Engineer: The target is holo-[acyl-carrier-protein] synthase from Alphaproteobacteria: MIIGIGTDLCDIRRIEKTLARHGERFVQRVFTPTEQKLAERRRNRAATYAKRFAAKEACAKALGTGFRQGVFFRDLGVVNLPSGKPTLTLTGGAAVRLAALTPPGHVAKIDLALTDDWPLAQAFVIISAEPM

The starting minibinder is: MLSKEEKEEIFDEIFDLLMFGFDDDEDEEEGEEEFGESYSELSELRKDPNATREDYIRFLKKLRRRYPSAITGKSLKLYKKLIKKLQ

Here is the predicted structure of the unmutated complex.
């Protein structure tokens, strides 16, 4: 059953501006090392970061907290599965919140979709609970 | 009532303030929490079609009261400029 849903649009131009102005501070504050390694080897680094920023926003909405109640940007890490499919790995306070939303006898599942069409990046997150 | 262009400009300037504002925080986890909470509140204001100049002024004053050590140096200059611009 669906227990959370979130979507977000992120302006890639805003990310470009932020990267130019704040550089490593922005990246270190918001993104995991894994996300940074991927984005820094991509030609369109700003679009890559923008999709991950939107993913974190979408996930925070799906959790119902935003970036409050111990849910931090870096706790919502985007990773690629071996298939190349993106997903989210939740740690820290985000993992605690996910457990709190998950009914007894169920396991949570997170699905993530990413796209970009300049100047916008979009993320869509579904959180489901499945019987164990 | 703020135009779309004014809202986006104000958002960008306040975002700059947030990025400079937590410079002195030696504890990464505290800085992440302060930034995230402030960003979430800013994001809510941006989405509110009825948000006024006074709403942004209240946000900025609340931010300074809650995190007084974050609004110093460069960020204090930005804060004062933003307050004047909104008045």
């Amino acid at each position: 059953m669906i227990i959370g849903i979130g979507t977000d649009l992120c302006d890639i131009r805003r990310i470009e501006k932020t990267l130019a102005r704040h550089g490593e501070r922005f990246v270190q504050r918001v993104f995991t090392p894994t996300e940074q390694k991927l984005a820094e080897r991509r030609r369109n680094r700003a679009a890559t970061y923008a999709k991950r920023f939107a993913a974190k926003e979408a996930c925070a909405k799906a959790l119902g907290t935003g970036f409050r109640q111990g849910v931090f940007f870096r706790d919502l890490g985007v990773v690629n599965l071996p298939s190349g499919k993106p997903t989210l790995t939740l740690t820290g306070g985000a993992a605690v919140r996910l457990a709190a939303l998950t009914p007894p006898g169920h396991v949570a599942k997170i699905d993530l979709a990413l796209t970009d069409d300049w100047p916008l990046a979009q993320a869509f997150v579904i959180i489901s609970a499945e019987p164990m | 009532m703020l135009s779309k262009e004014e809202k986006e400009e104000i958002f960008d300037e306040i975002f700059d303030l947030l990025m400079f504002g937590f410079d002195d925080d030696e504890d990464e986890e505290e800085g992440e929490e302060e930034f995230g909470e402030s960003y979430s509140e800013l994001s809510e204001l941006r989405k509110d079609p009825n948000a006024t100049r006074e709403d942004y002024i209240r946000f900025l004053k609340k931010l300074r009261r809650r995190y007084p050590s974050a609004i110093t140096g460069k960020s204090l200059k930005l804060y004062k400029k933003l307050i004047k611009k909104l008045q």

Analyst: Every structure and binding outcome here is a computational prediction, not an assay result.

Engineer: The first trial substitutes R46D in the binder. Is that a downgrade from the starting design?

Analyst: Yes, a large predicted downgrade. Binder Arg46, in helix 2, sits near the target's like-charged Arg14, so an acid looks suitable. Yet the variant has no reliable bound structure, which the contacts don't explain. The starting design remains the parent, the best so far on which each trial builds.

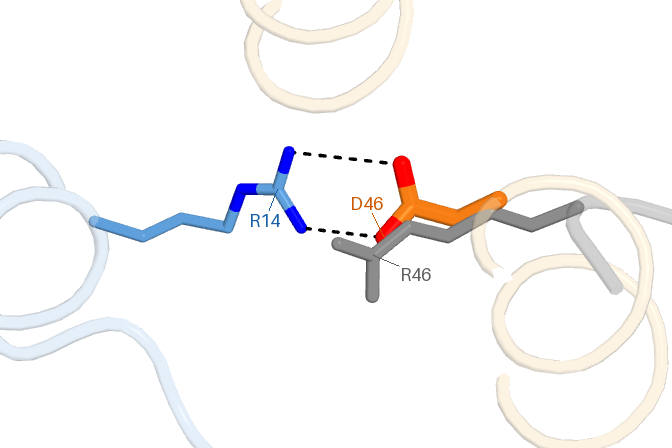
R46D beside target Arg14, with the old side chain gray, the new one orange and the target's residue blue. Throughout, dashed lines are the polar contacts of just the one model drawn; only those that persist from model to model count as bonds in the text.

Engineer: Describe how a variant with E8W, D12H and M19Q binds compared with the parent.

Analyst: It is predicted to bind far more weakly. In the parent's helix 1, Glu8 forms a salt bridge with target Arg14, Asp12 pairs with target Arg14 and Lys17, and Met19 rests against target His22, Arg25 and Phe26. The variant cannot be placed confidently. Losing charge pairing and nonpolar packing may both matter.

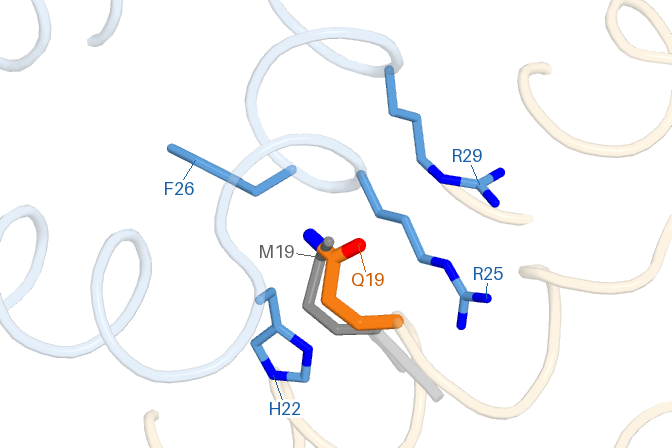
M19Q near target His22, Arg25, Phe26 and Arg29.

Engineer: Is binding diminished by F20Q?

Analyst: No, it is predicted to be about the same, so the parent stays. Binder Phe20 in helix 1 lies against target His22, which glutamine only grazes. That ring contact appears dispensable.

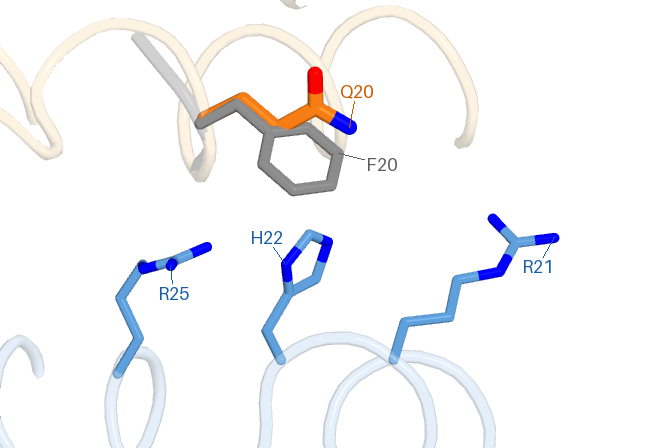
F20Q with target Arg21, His22 and Arg25.

Engineer: What happens to binding with F15T, F35W and S40W?

Analyst: It is expected to go down. Both tryptophans make broader contact from helix 2, with binder Trp40 reaching target Glu57, Lys61 and Arg68, among others. But binder Thr15 loses the packing that phenylalanine makes on target Thr18 and Phe26. That loss may outweigh the gains, or the bulky rings may disturb the fit.

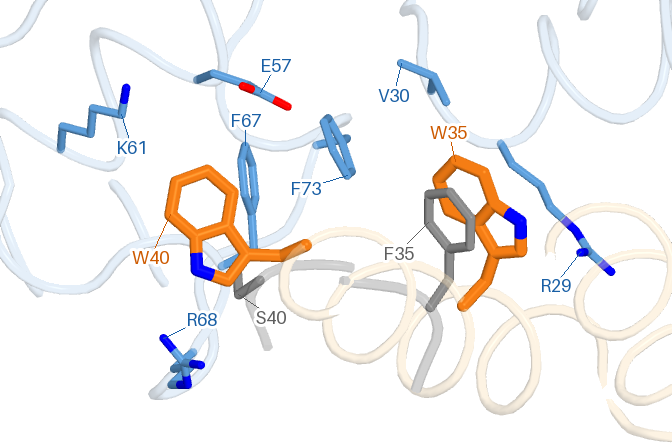
S40W and F35W among target Arg29, Val30, Glu57, Lys61, Phe67, Arg68 and Phe73.

Engineer: Do E28D, S40D and E44Q together weaken or strengthen the association?

Analyst: They weaken it in the prediction. Shortening the binder's loop residue Glu28 removes its salt bridge to target Arg74, and neutralizing binder Glu44 removes its bridge to target Arg68. The new Asp40 pairs with that Arg68 instead, apparently without making up for the losses.

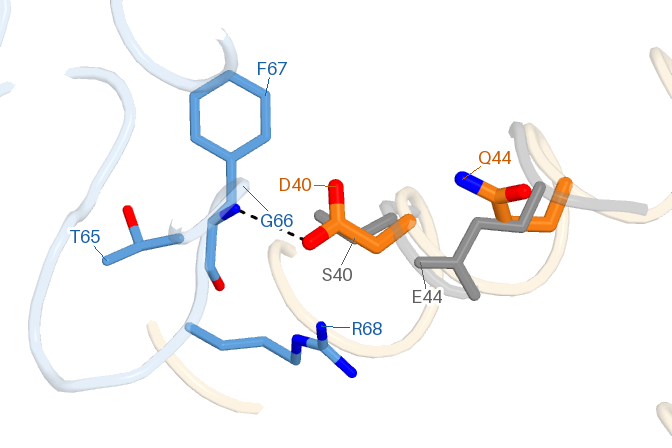
S40D and E44Q beside target Thr65, Gly66, Phe67 and Arg68.

Engineer: Should E28L be considered a downgrade?

Analyst: No, it is modelled as essentially a lateral move, and isn't kept. The binder loop trades its salt bridge with target Arg74 for leucine packing against target Gln28 and Arg29, plausibly an even exchange.

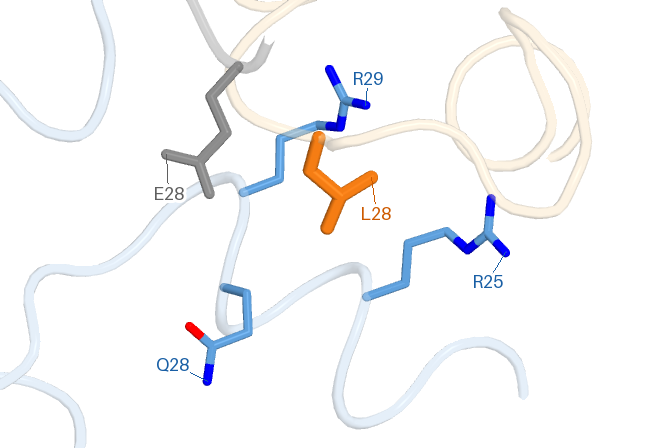
E28L near target Arg25, Gln28 and Arg29, with the old binder laid onto the new pose.

Engineer: How does a variant with F11L, L18I and E37W compare?

Analyst: It is predicted to bind much like the parent, which stays. Binder position 11 loses its packing on target Arg14, while position 18 still only brushes target Arg29. Binder Trp37 keeps the packing on target Arg68 and the backbone hydrogen bond to target Phe67, a bond that needs no particular side chain. A new salt bridge from binder Glu41 to target Arg68 may offer some compensation.

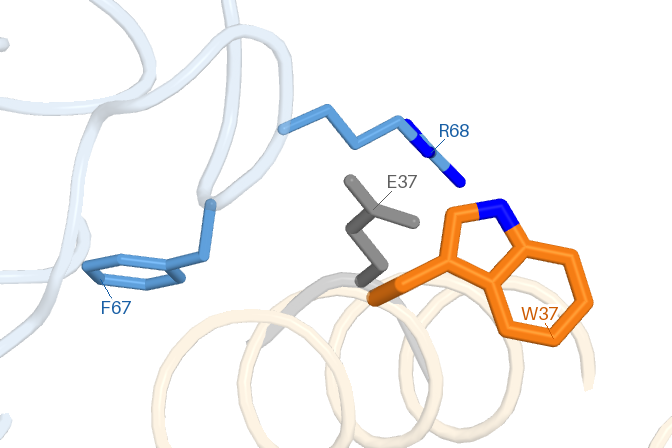
E37W with target Phe67 and Arg68.

Engineer: Does E44K diminish binding?

Analyst: Yes, predicted binding is diminished. Reversing this charge in helix 2 removes the salt bridge to target Arg68, and binder Glu37 also lets go of target Phe67 and Arg68. As a lone substitution, it suggests that the acid helps secure this target loop.

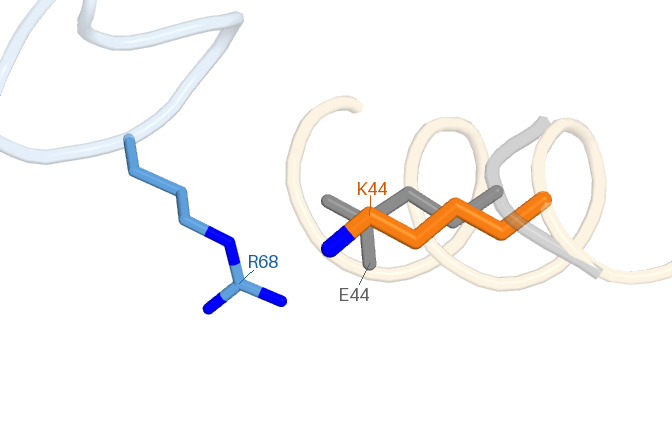
E44K and target Arg68.

Engineer: What happens with E32Q, E44Q and R46L?

Analyst: Computed binding goes down. Binder Gln32 still lies against target Phe72 and Arg74 but cannot form a salt bridge, and binder Gln44 loses target Arg68. Binder Leu46 removes a positive charge near target Arg14, yet any relief seems too small to cover the missing charge pairs.

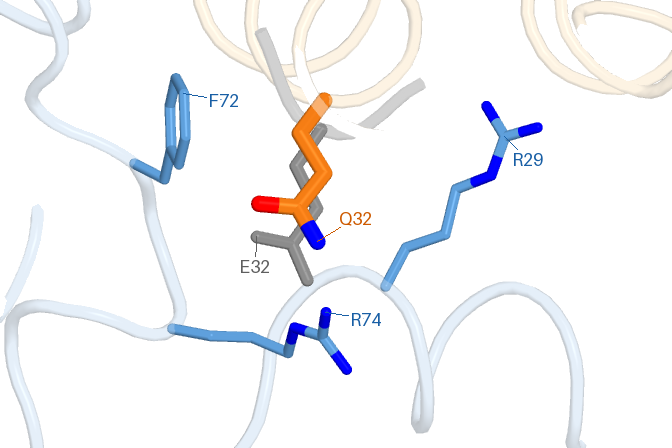
E32Q with target Arg29, Phe72 and Arg74.

Engineer: Does E33W weaken or strengthen the association?

Analyst: Neither, by the prediction, so it is left behind. Binder Glu33 in helix 2 leans on target Phe72, whereas tryptophan finds no lasting contact. Elsewhere, binder Glu32 loses that Phe72 and binder Phe15 gains target Phe53. A larger side chain doesn't guarantee more packing.

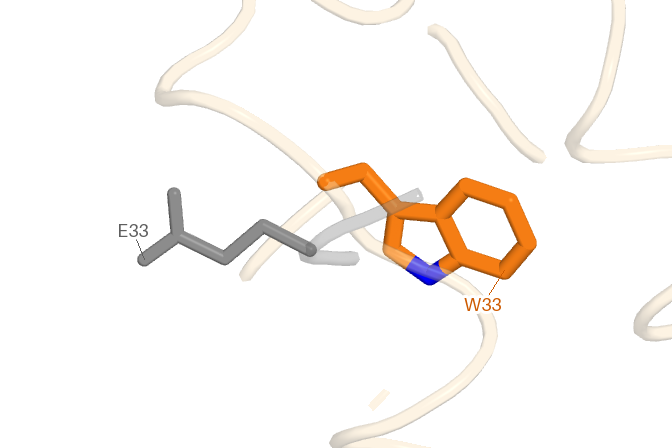
E33W, with the old binder laid onto the new pose and no target residue near enough to draw.

Engineer: Is the combination of D12K, F15W and E41K a downgrade?

Analyst: Yes, a predicted downgrade. Binder Trp15 keeps the packing on target Thr18 and Phe26 and adds target Phe53, while binder position 41 hardly meets target Arg68 either way. The likelier cost is binder Lys12, which gives up the salt bridges to target Arg14 and Lys17 and matches their charge, though this trial doesn't isolate it.

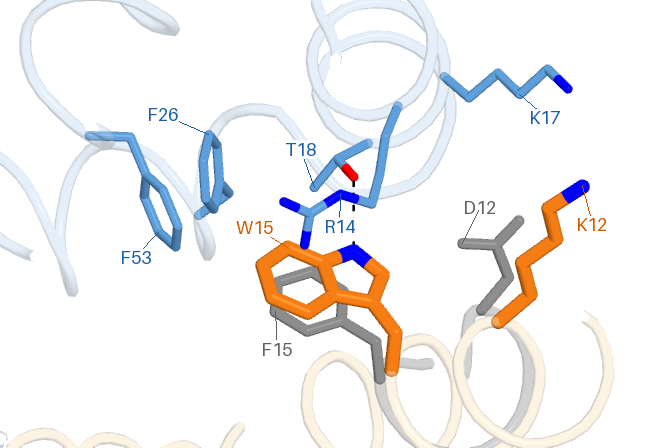
F15W and D12K with target Arg14, Lys17, Thr18, Phe26 and Phe53.

Engineer: Describe binding with D12K, E32Q and S40F.

Analyst: It is modelled as far weaker, with no dependable bound arrangement. The parent's Asp12 and Glu32 pair with basic target residues from separate helices, and its Ser40 hydrogen-bonds to the backbone of target Phe67. Replacing them together may loosen both helices.

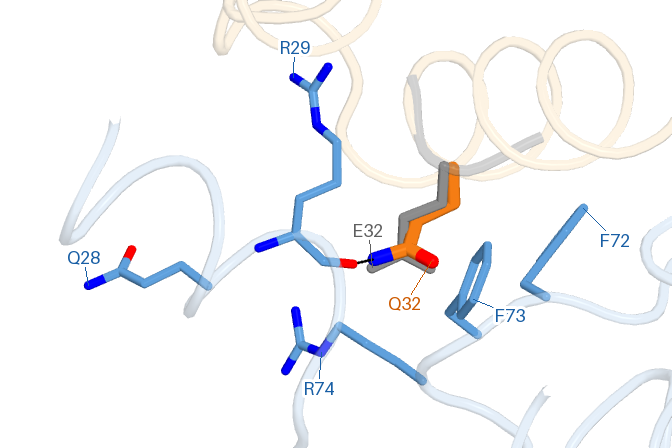
E32Q near target Gln28, Arg29, Phe72, Phe73 and Arg74.

Engineer: Is binding diminished in the F20Y variant?

Analyst: No, predicted binding is enhanced, and this becomes the parent. Binder Tyr20 sits against target His22 just as phenylalanine does. Its hydroxyl may suit the polar surroundings, but no new contact accounts for the gain.

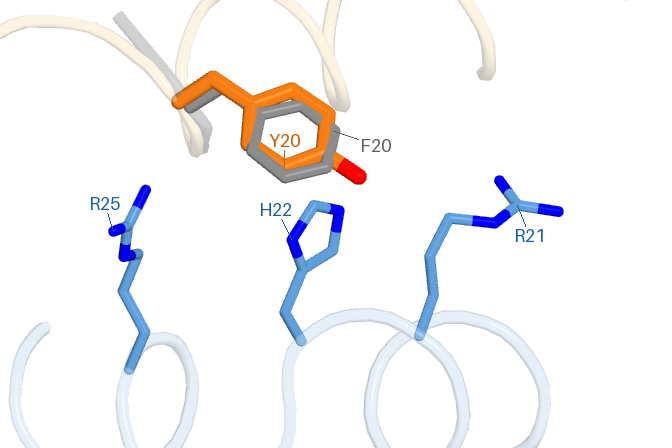
F20Y with target Arg21, His22 and Arg25.

Engineer: What happens when E26L, E33K and G36M are added?

Analyst: Binding is expected to go up, and all three carry forward. In the binder loop, Leu26 lies along target Arg25 and Arg29, where glutamate has no stable contact. In helix 2, Met36 packs against target Phe67, Phe72 and Phe73, a patch that glycine scarcely reaches. Binder Lys33 keeps the contact with target Phe72, and binder Glu32 switches its salt bridge from target Arg74 to Arg29. Added nonpolar packing is a plausible cause, though no single substitution can take the credit.

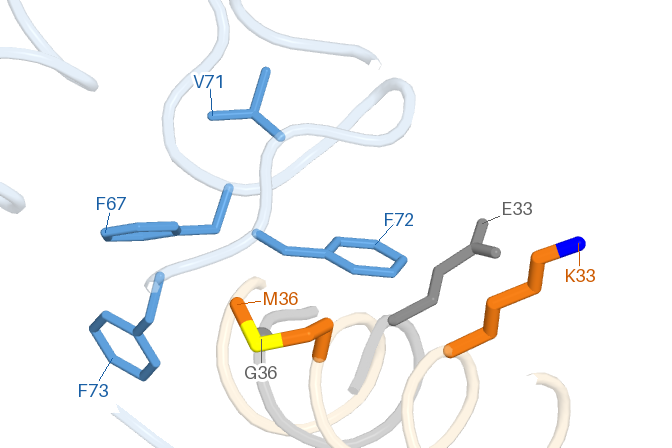
G36M and E33K beside target Phe67, Val71, Phe72 and Phe73.

Engineer: Do D24L, E32K and Y39F weaken or strengthen the association?

Analyst: They greatly weaken it in the prediction, leaving no trustworthy pose. The parent's Asp24 only skims target Arg25, but its Glu32 pairs with target Arg29, which lysine could repel. Its Tyr39 nestles among target Phe53, Phe67 and Phe73 and hydrogen-bonds to target Glu57, and phenylalanine lacks the hydroxyl for that. Either loss could contribute.

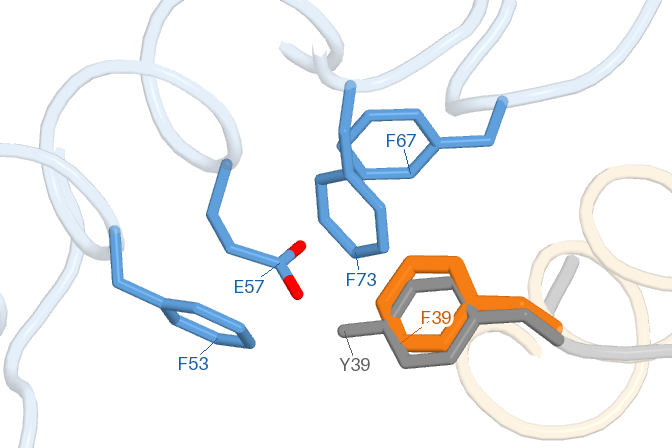
Y39F among target Phe53, Glu57, Phe67 and Phe73, with the variant laid onto the parent's pose.

Engineer: Should D12Q, R46D and I83M together be considered a downgrade?

Analyst: No, they are a predicted upgrade and are kept. Binder Asp46 forms a salt bridge with target Arg14, whereas the parent's arginine just brushes target Leu9. Binder Gln12 gives up the bridge to target Lys17, and position 83 in helix 4 has no steady target contact before or after. R46D alone fares far worse in the starting design, so its effect seems to depend on the other substitutions present.

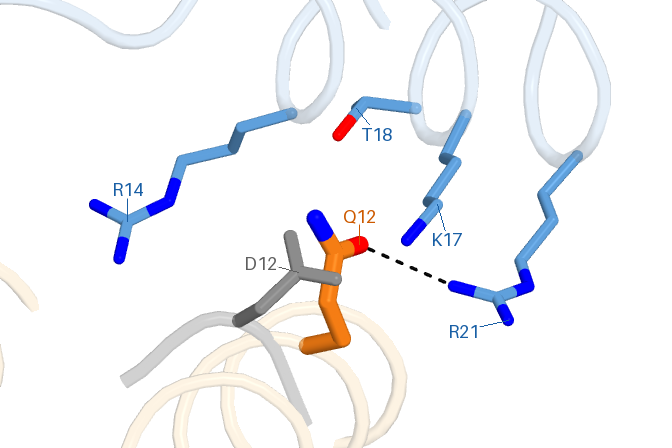
D12Q with target Arg14, Lys17, Thr18 and Arg21.

Engineer: Which design is best overall?

Analyst: The one carrying D12Q, F20Y, E26L, E33K, G36M, R46D and I83M. It is predicted to bind far better than the start, with a confidently modelled interface: MLSKEEKEEIFQEIFDLLMYGFDDDLDEEEGEKEFMESYSELSELDKDPNATREDYIRFLKKLRRRYPSAITGKSLKLYKKLMKKLQ

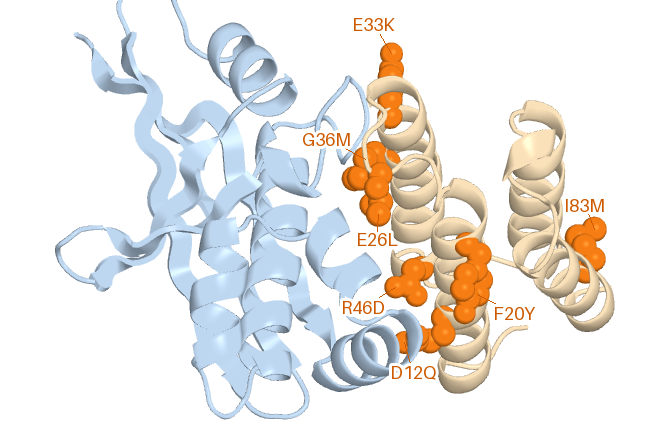
The whole final complex, with the target pale blue, the binder pale orange and side chains that differ from the start as orange spheres.

Engineer: What does this target want from a binder?

Analyst: The predictions favor nonpolar packing on its phenylalanines, bordered by acids that meet its arginines. In binder helix 1, that means Phe15 and Met19 against target Phe26, and Tyr20 against target His22. In helix 2, Phe35, Met36 and Tyr39 cover the patch around target Phe67 and Phe73, with the tyrosine also bonding to target Glu57. Binder Leu26 adds packing from the loop.

Around these, the binder's Glu8 and Asp46 pair with target Arg14, and its Asp16, Asp23, Glu32 and Glu44 pair with target Arg21, Arg25, Arg29 and Arg68, respectively. Binder Lys47 meets the target's acidic Asp8 and Glu57.

The predictions disfavor losing the acid at binder position 44 and making R46D alone in the starting design. Less certainly, because the evidence comes from combined substitutions, they disfavor lysine at 12, a small residue at 15, a bulky ring at 40, and removing the acid at 32 or the hydroxyl at 39.